# Minibinder design review: an aspartate/homoserine dehydrogenase NAD-binding domain

The target was an aspartate/homoserine dehydrogenase NAD-binding domain-containing protein from Gammaproteobacteria.

Target sequence: MADDTVNGDIRVALVGLGEIGELFAEMLLEQTQVKNAPVKIVAVADRHLDSPIALGFAQNNIPVFEDALDLVDLGDKVDIIFNLTENPSVDVSMNLRLMKNKNRHTVIVPVMVAKLLQVFFAD

Starting minibinder: LKKEIKEFKKEFKKLSKKERVKEVVKFFQKLAKRIYFEDKEILEYLSKRDRKAFFELFEKIKDAPYEDPSFYHQVRAIRLSKILIKILEALQ

Co-folded model of the target and the binder:
Amino acid sequence: MADDTVNGDIRVALVGLGEIGELFAEMLLEQTQVKNAPVKIVAVADRHLDSPIALGFAQNNIPVFEDALDLVDLGDKVDIIFNLTENPSVDVSMNLRLMKNKNRHTVIVPVMVAKLLQVFFAD
Amino acid sequence: LKKEIKEFKKEFKKLSKKERVKEVVKFFQKLAKRIYFEDKEILEYLSKRDRKAFFELFEKIKDAPYEDPSFYHQVRAIRLSKILIKILEALQ
């Protein structure tokens, strides 16, 4: 690799830091920090700001929000937002906010797609 | 095992936010090692899926230092803690 510091790191945000969210966080952090893949977590959202996982993100300089819509409001600083909650209304809310903001860049990944991807992470 | 986790949860509430992540990682990493090397049969109280997850996570963290682990190791320890807490629920 001609030290291709490809300036196109995939900037990911995670909604929900339950069991699914923690799995995705671990996998993405391993990709960044161990495998040097061009992907990074730039922000997360979860209702429980005092949980060990949320505090860990904050202590590692990754902002933690209570509201998923705050992730959408980051604009084109975020490429992909994963809905890792069990609530599909979060998908609806985020897509409506994207439309309000006229954001044609950011992609929302619904929880069912995240569950499918979880199958591939299992091995 | 049950008593240790209950006491940890009680003491956890007394910790500052800076200390909480560090202490969760340290406690559950040590507990996982003790279970793996000294009390492995307790893992049979987990489902097959959770037992597999335990072994996979343990293999990734067994050699990490207890202090100042990288963030991905901190997340691993947190995930491991949730698996170990399921043992308590099965033992009740």

Every structure and binding change described here was computed, and none was measured.

## Around target E26 and P52

The likely effect of R76K was weaker binding. In the starting design, R76 on the binder's helix 5 lay against target E26 and formed salt bridges with E26 and E30, whereas the lysine variant could not be placed reliably on the target. Since the charge was conserved, arginine's longer reach and broader hydrogen-bonding group may have been what let it span both carboxylates. The starting design remained the baseline.

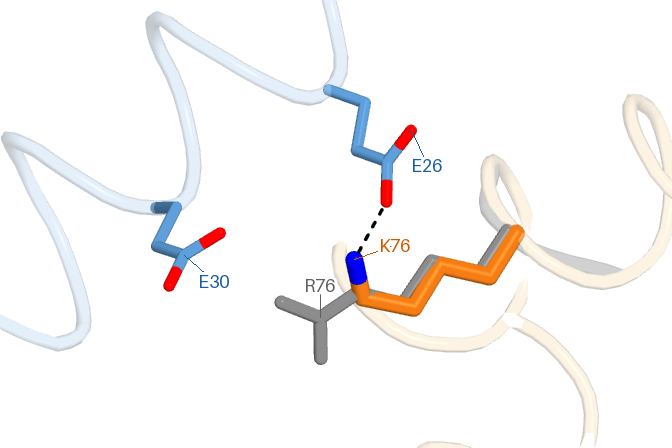
R76K beside target E26 and E30, with the old side chain in gray, the new one in orange and target residues in blue. These views use one predicted model apiece and draw its polar contacts as dashes; the description keeps to bonds found in a majority of the models.

Following V24Y, on the binder's helix 2, predicted affinity increased. Both valine and tyrosine touched target P52, while binder F12 lost its own contact with that proline. Aromatic rings often stack well against proline, so the tyrosine may have covered it more effectively. This variant became the baseline.

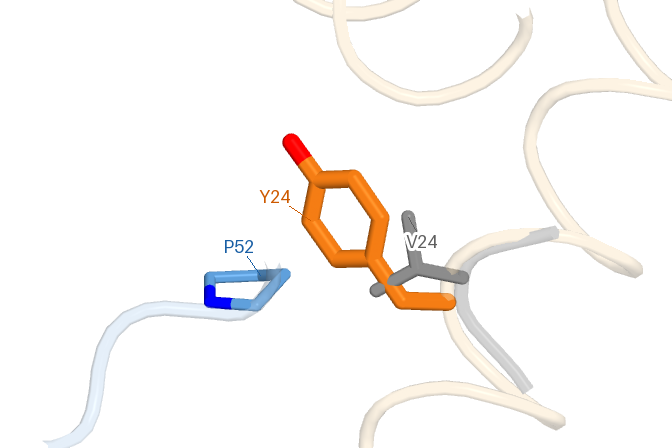
V24Y beside target P52.

K17W with L57V was modelled as a strongly affinity-reducing change. K17, on the binder's helix 1, had formed a salt bridge with target D50, rested against L55 and made a backbone hydrogen bond to Q59. Binder L57, on helix 4, had only grazed target E26. Tryptophan could not keep the salt bridge, but without a dependable model of the complex, the loss could not be assigned to either substitution.

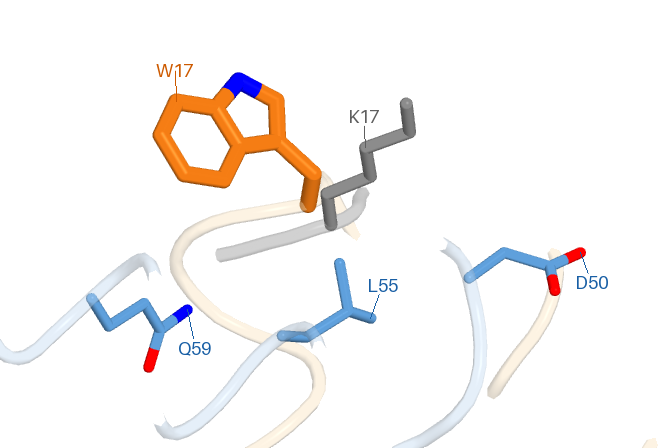
K17W with target D50, L55 and Q59.

## The binding face of helix 5

The likely result of F71L was that binding weakened. Leucine reached the same target residues as the binder's phenylalanine had: L29, G56, F57 and N60. The contacts alone therefore did not explain the decline, although a flat ring may have filled this largely nonpolar site better than a smaller, branched side chain.

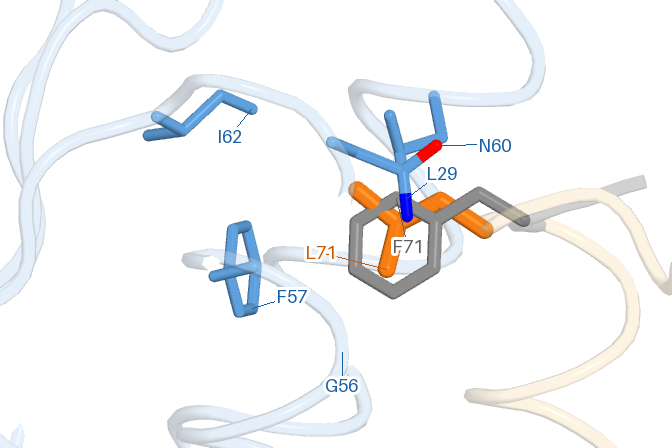
F71L among target L29, G56, F57, N60 and I62.

After Y72W and R79Y together, expected affinity fell sharply relative to the baseline. Binder Y72 had covered target L29, Q33 and V34, and binder R79 had lain along target E22, L23 and E26, forming a salt bridge with E26. The variant gave no trustworthy binding arrangement. Added bulk at 72 and lost charge at 79 were both plausible causes.

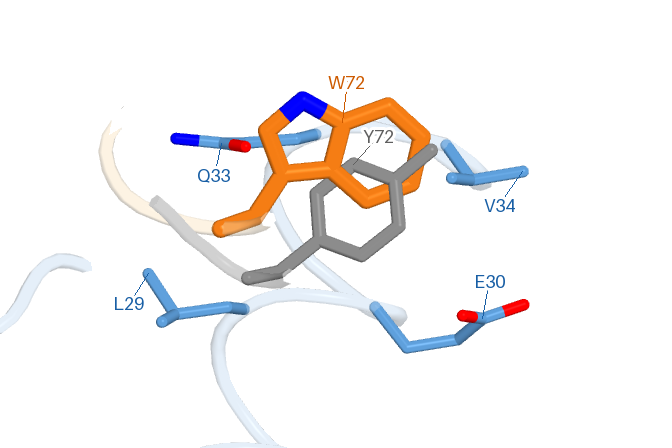
Y72W with target L29, E30, Q33 and V34.

R79H was predicted to be an affinity-reducing substitution. The shorter histidine still touched target L23 and E26, but it no longer reached E22, and a hydrogen bond replaced the salt bridge to E26. Binder K60 and R76 also lost their salt bridges to that glutamate. New contacts from binder V21 and V75 apparently did not compensate for the thinner network of charges.

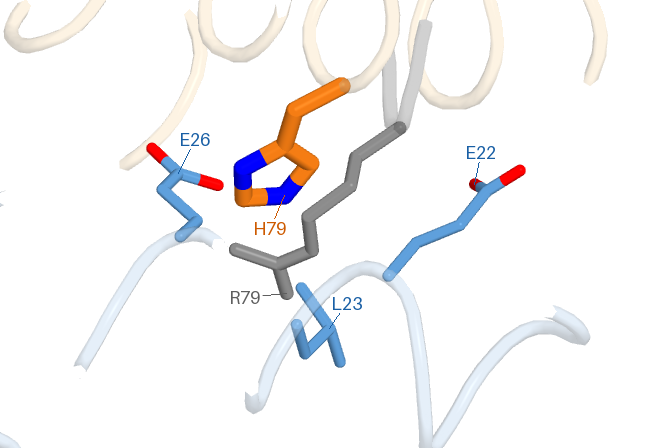
R79H beside target E22, L23 and E26.

The probable effect of K17Y with V75L was much weaker binding, and the modelling settled on no reliable complex. Tyrosine removed the charge that binder K17 had offered target D50. Binder V75 had fitted against target E26 and I53 in the middle of the helix 5 face, where a longer leucine might have caused crowding. Neither substitution was tested alone.

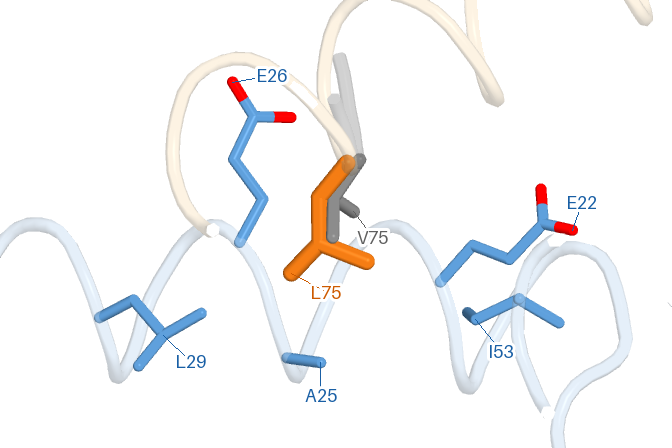
V75L among target E22, A25, E26, L29 and I53.

Computed affinity decreased with F71E. The glutamate stayed against target L29, F57 and N60 but lost G56. Elsewhere, binder K17 lost its bonds to target D50 and Q59 and binder K60 its salt bridge to E26, though binder R49, Y72 and V75 gained contacts. A carboxylate was presumably a poor fit among nonpolar neighbors. Taken with F71L, this suggested that the site preferred the phenyl ring.

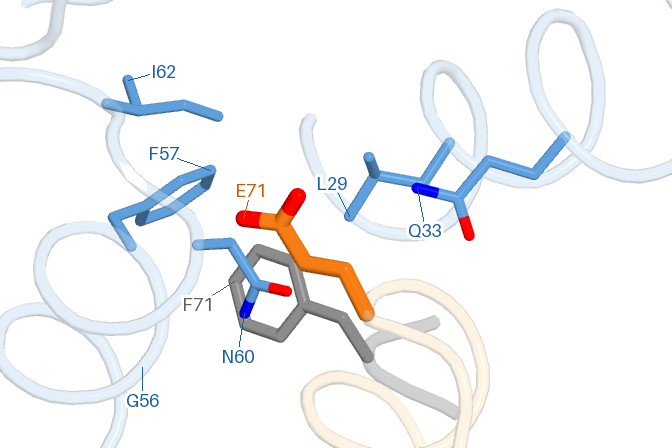
F71E among target L29, Q33, G56, F57, N60 and I62.

In the modelled complex, R79L was a strongly affinity-reducing substitution. Leucine kept arginine's contacts with target E22, L23 and E26 but could not form the salt bridge, and a new one between binder K60 and target E30 did not rescue the variant. The two single substitutions at 79 suggested an order: a positive partner for E26 was best, a hydrogen-bonding partner was poorer, and a purely nonpolar one was poorest.

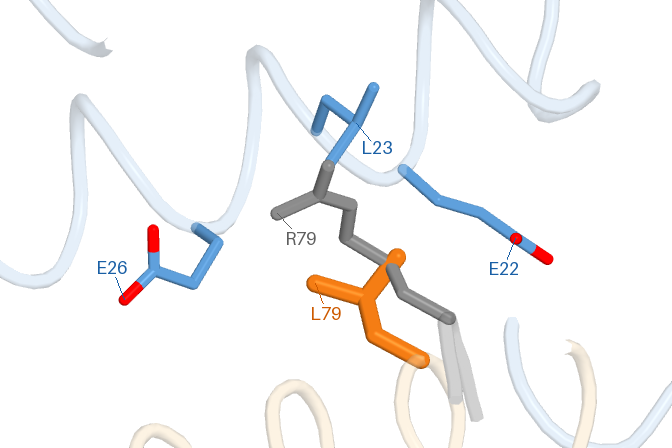
R79L beside target E22, L23 and E26.

The likely consequence of F71N with R76N was a large loss of binding. The pair removed the binder's ring from the site around target L29 and F57, along with its salt bridges from position 76 to target E26 and E30. No credible docking emerged. Short, neutral asparagine seemed ill suited to either role, though the share of each substitution was unknown.

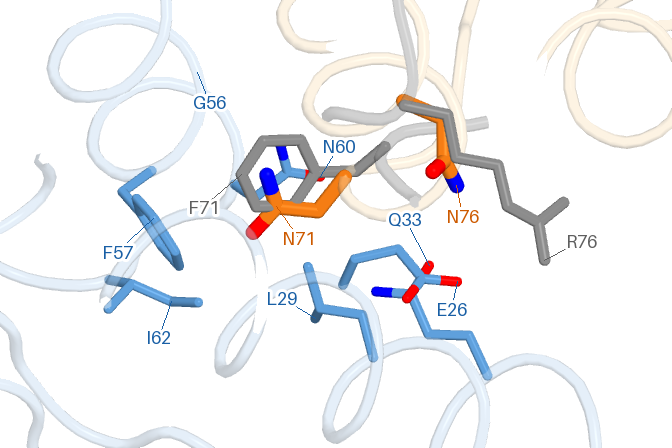
F71N and R76N with target E26, L29, Q33, G56, F57, N60 and I62.

Predicted affinity dropped steeply following K60R and F71Y, and the binder's position became uncertain. K60, on the binder's helix 4, had formed a salt bridge with target E26, which arginine could in principle have kept. Tyrosine added a hydroxyl to the ring that had sat against target L29, G56, F57 and N60. There may have been no room or partner for that group, but K60R could not be ruled out as the cause.

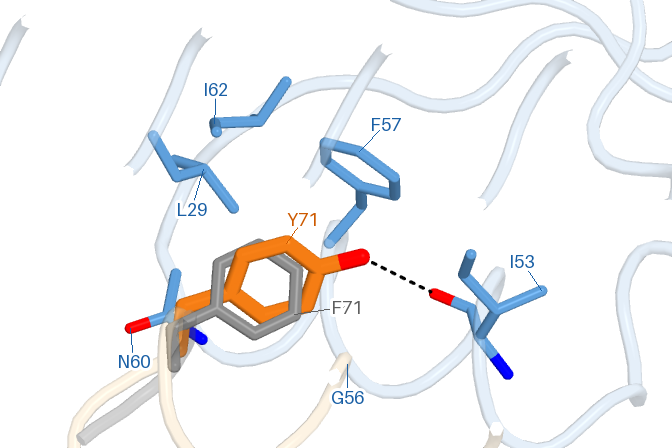
F71Y among target L29, I53, G56, F57, N60 and I62.

## Position 72 and the rim of the interface

Y72F with I83K was modelled as an affinity-enhancing change. Binder F72 kept the tyrosine's contacts with target L29 and V34, extended to E26 and E30, and met Q33 through a backbone hydrogen bond. Farther along helix 5, I83 had made no consistent contact, whereas K83 formed a salt bridge with target E19.

The surrounding interface also shifted. Binder R49 gained target L23 and binder V75 gained L29, while binder E56 came near the like-charged target E30, and binder K17 let go of D50, L55 and Q59. Closer nonpolar packing and the added charge pair could each have helped. Both substitutions joined Y24 in the new baseline.

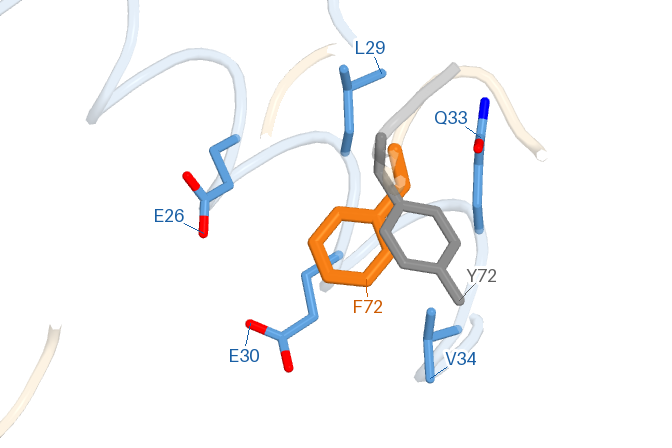
Y72F with target E26, L29, E30, Q33 and V34.

The likely effect of S47I was that binding became much weaker. S47, in a binder loop, had only brushed target A122, and the isoleucine variant yielded no dependable complex. So marginal a contact did not account for the loss. Serine just ahead of a helix often caps it, so isoleucine may have disturbed the start of the binder's helix 4.

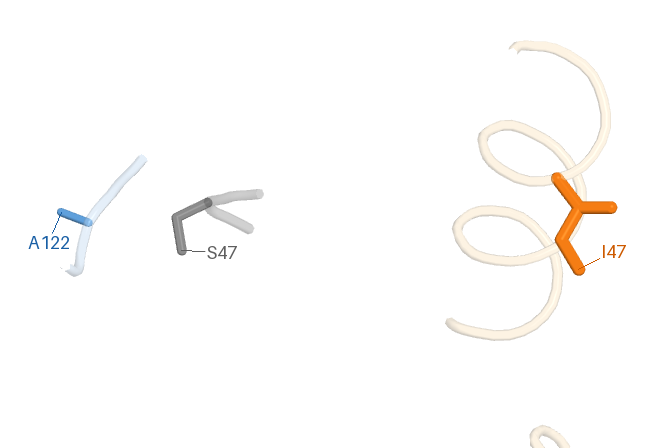
S47I near target A122, with the variant laid onto the earlier design's pose.

Predicted affinity was roughly maintained after the reversion Y24V. Valine no longer held steady contact with target P52, while binder V75 picked up target A25. The tyrosine's earlier advantage thus appeared to depend on the rest of the design and was not evident alongside F72 and K83. The baseline kept Y24.

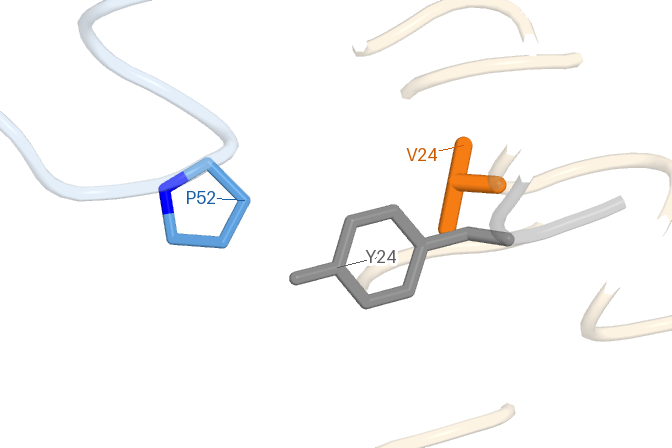
Y24V beside target P52.

Y66F with H73E was computed to be an affinity-neutral change. Neither the binder's loop position 66 nor its helix 5 position 73 touched the target consistently, before or after, which probably explained the tolerance. Binder F12 regained target P52, binder K17 and R20 touched L55, and binder R49 lost L23, with little net effect. The pair was not carried forward.

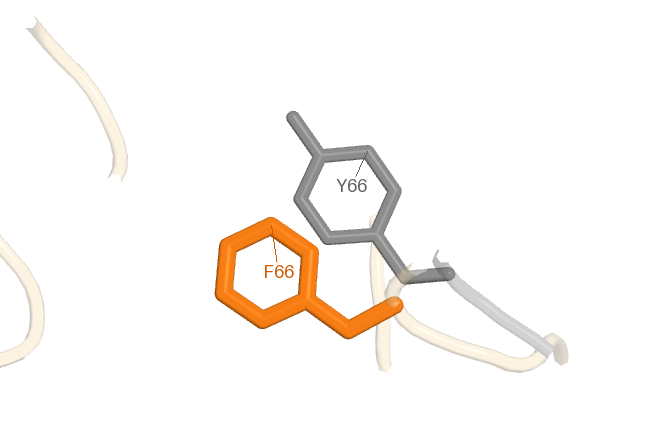
Y66F, with no target residue close enough to be drawn.

The expected effect of the reversion F72Y was weaker binding. Like phenylalanine, the binder's tyrosine touched target E26, L29, E30 and V34 and made the backbone hydrogen bond to Q33, and it also rested against Q33. Because K83 stayed in place, this variant isolated a benefit of phenylalanine at 72. The contacts showed no clear reason, although partly burying a hydroxyl may have carried a cost.

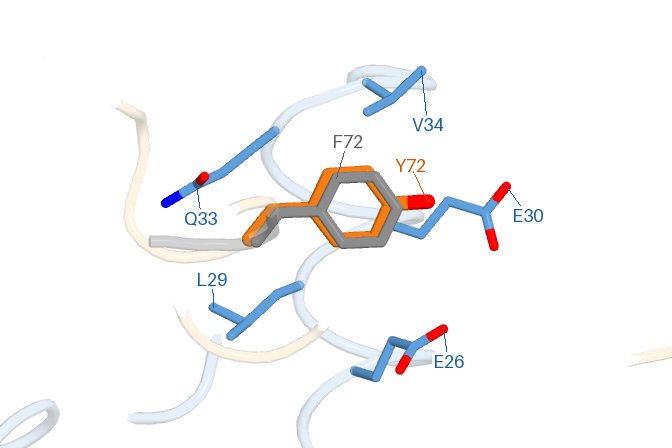
F72Y with target E26, L29, E30, Q33 and V34.

With Y24V and F72Y combined, leaving only K83 changed from the start, predicted affinity decreased against the baseline. Both binder positions kept their contacts, V24 with target P52 and Y72 with the patch around L29. Binder F12 returned to P52, and binder E56 moved away from target E30, yet neither shift offset the loss. Given the single reversions, F72Y was the likelier cause.

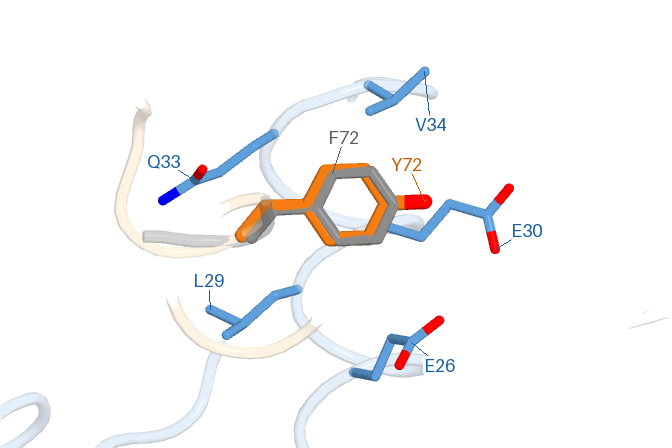
F72Y in the double reversion, with target E26, L29, E30, Q33 and V34.

A53M with S70E was predicted to be a strongly affinity-reducing change. On the binder's helix 4, methionine pressed against target E26, which alanine had scarcely reached. In the loop before helix 5, glutamate only skimmed target Q33, as serine had. Despite some new contacts elsewhere, binder R49 lost target L23 and binder F72 lost its hydrogen bond to Q33. Crowding at E26 or extra negative charge near an acidic surface could have been responsible.

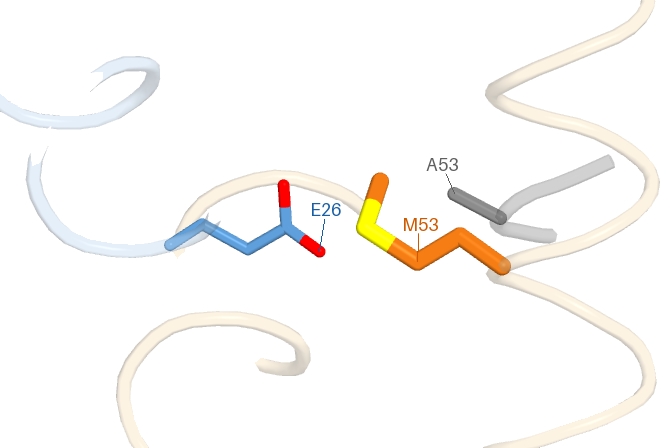
A53M beside target E26.

## The complete interface

The best design carried V24Y, Y72F and I83K. It was predicted to bind far better than the starting design, with a confidently modelled interface.

Final sequence: LKKEIKEFKKEFKKLSKKERVKEYVKFFQKLAKRIYFEDKEILEYLSKRDRKAFFELFEKIKDAPYEDPSFFHQVRAIRLSKKLIKILEALQ

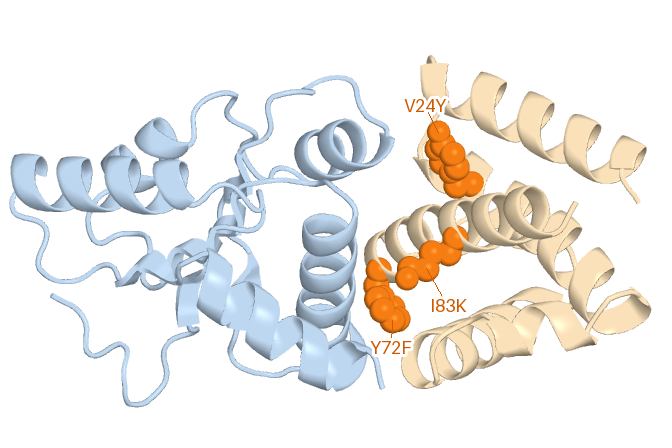
The whole final complex, with the target in pale blue, the binder in pale orange and the side chains that differ from the start as orange spheres.

## What this target wants from a binder

The predictions favored a helix that presented positive charges to the target's acidic stripe of E19, E22, E26 and E30. Arginine was preferred at binder positions 76, which bridged to E26 and E30, and 79, which bridged to E26. Binder K82 and K83 paired with target E22 and E19, although their individual contributions were not isolated. From helix 4, binder R49 also engaged E26 and lay against target L23, M27 and F121.

Beside those charges, the predictions favored phenylalanine at binder position 71, against target L29, G56, F57 and N60, and at 72, against L29 and V34. Binder V75 and I78 continued this nonpolar face toward target I53 and P52. Tyrosine at binder position 24 helped at P52 in the starting design but seemed dispensable later, and positions 66 and 73 tolerated the pair of changes tried.

The predictions argued against shortening or neutralizing the arginines at 76 and 79, putting an aliphatic or acidic side chain at 71, restoring the hydroxyl at 72, or replacing S47 with isoleucine. Larger side chains at 17, 53, 72 and 75 also fared badly, though some were tried only in pairs whose effects could not be separated: K17W, K17Y, A53M, Y72W and V75L. Variants that kept the same neighbors often still lost predicted affinity, so this target appeared to want a close match of shape and charge at each site.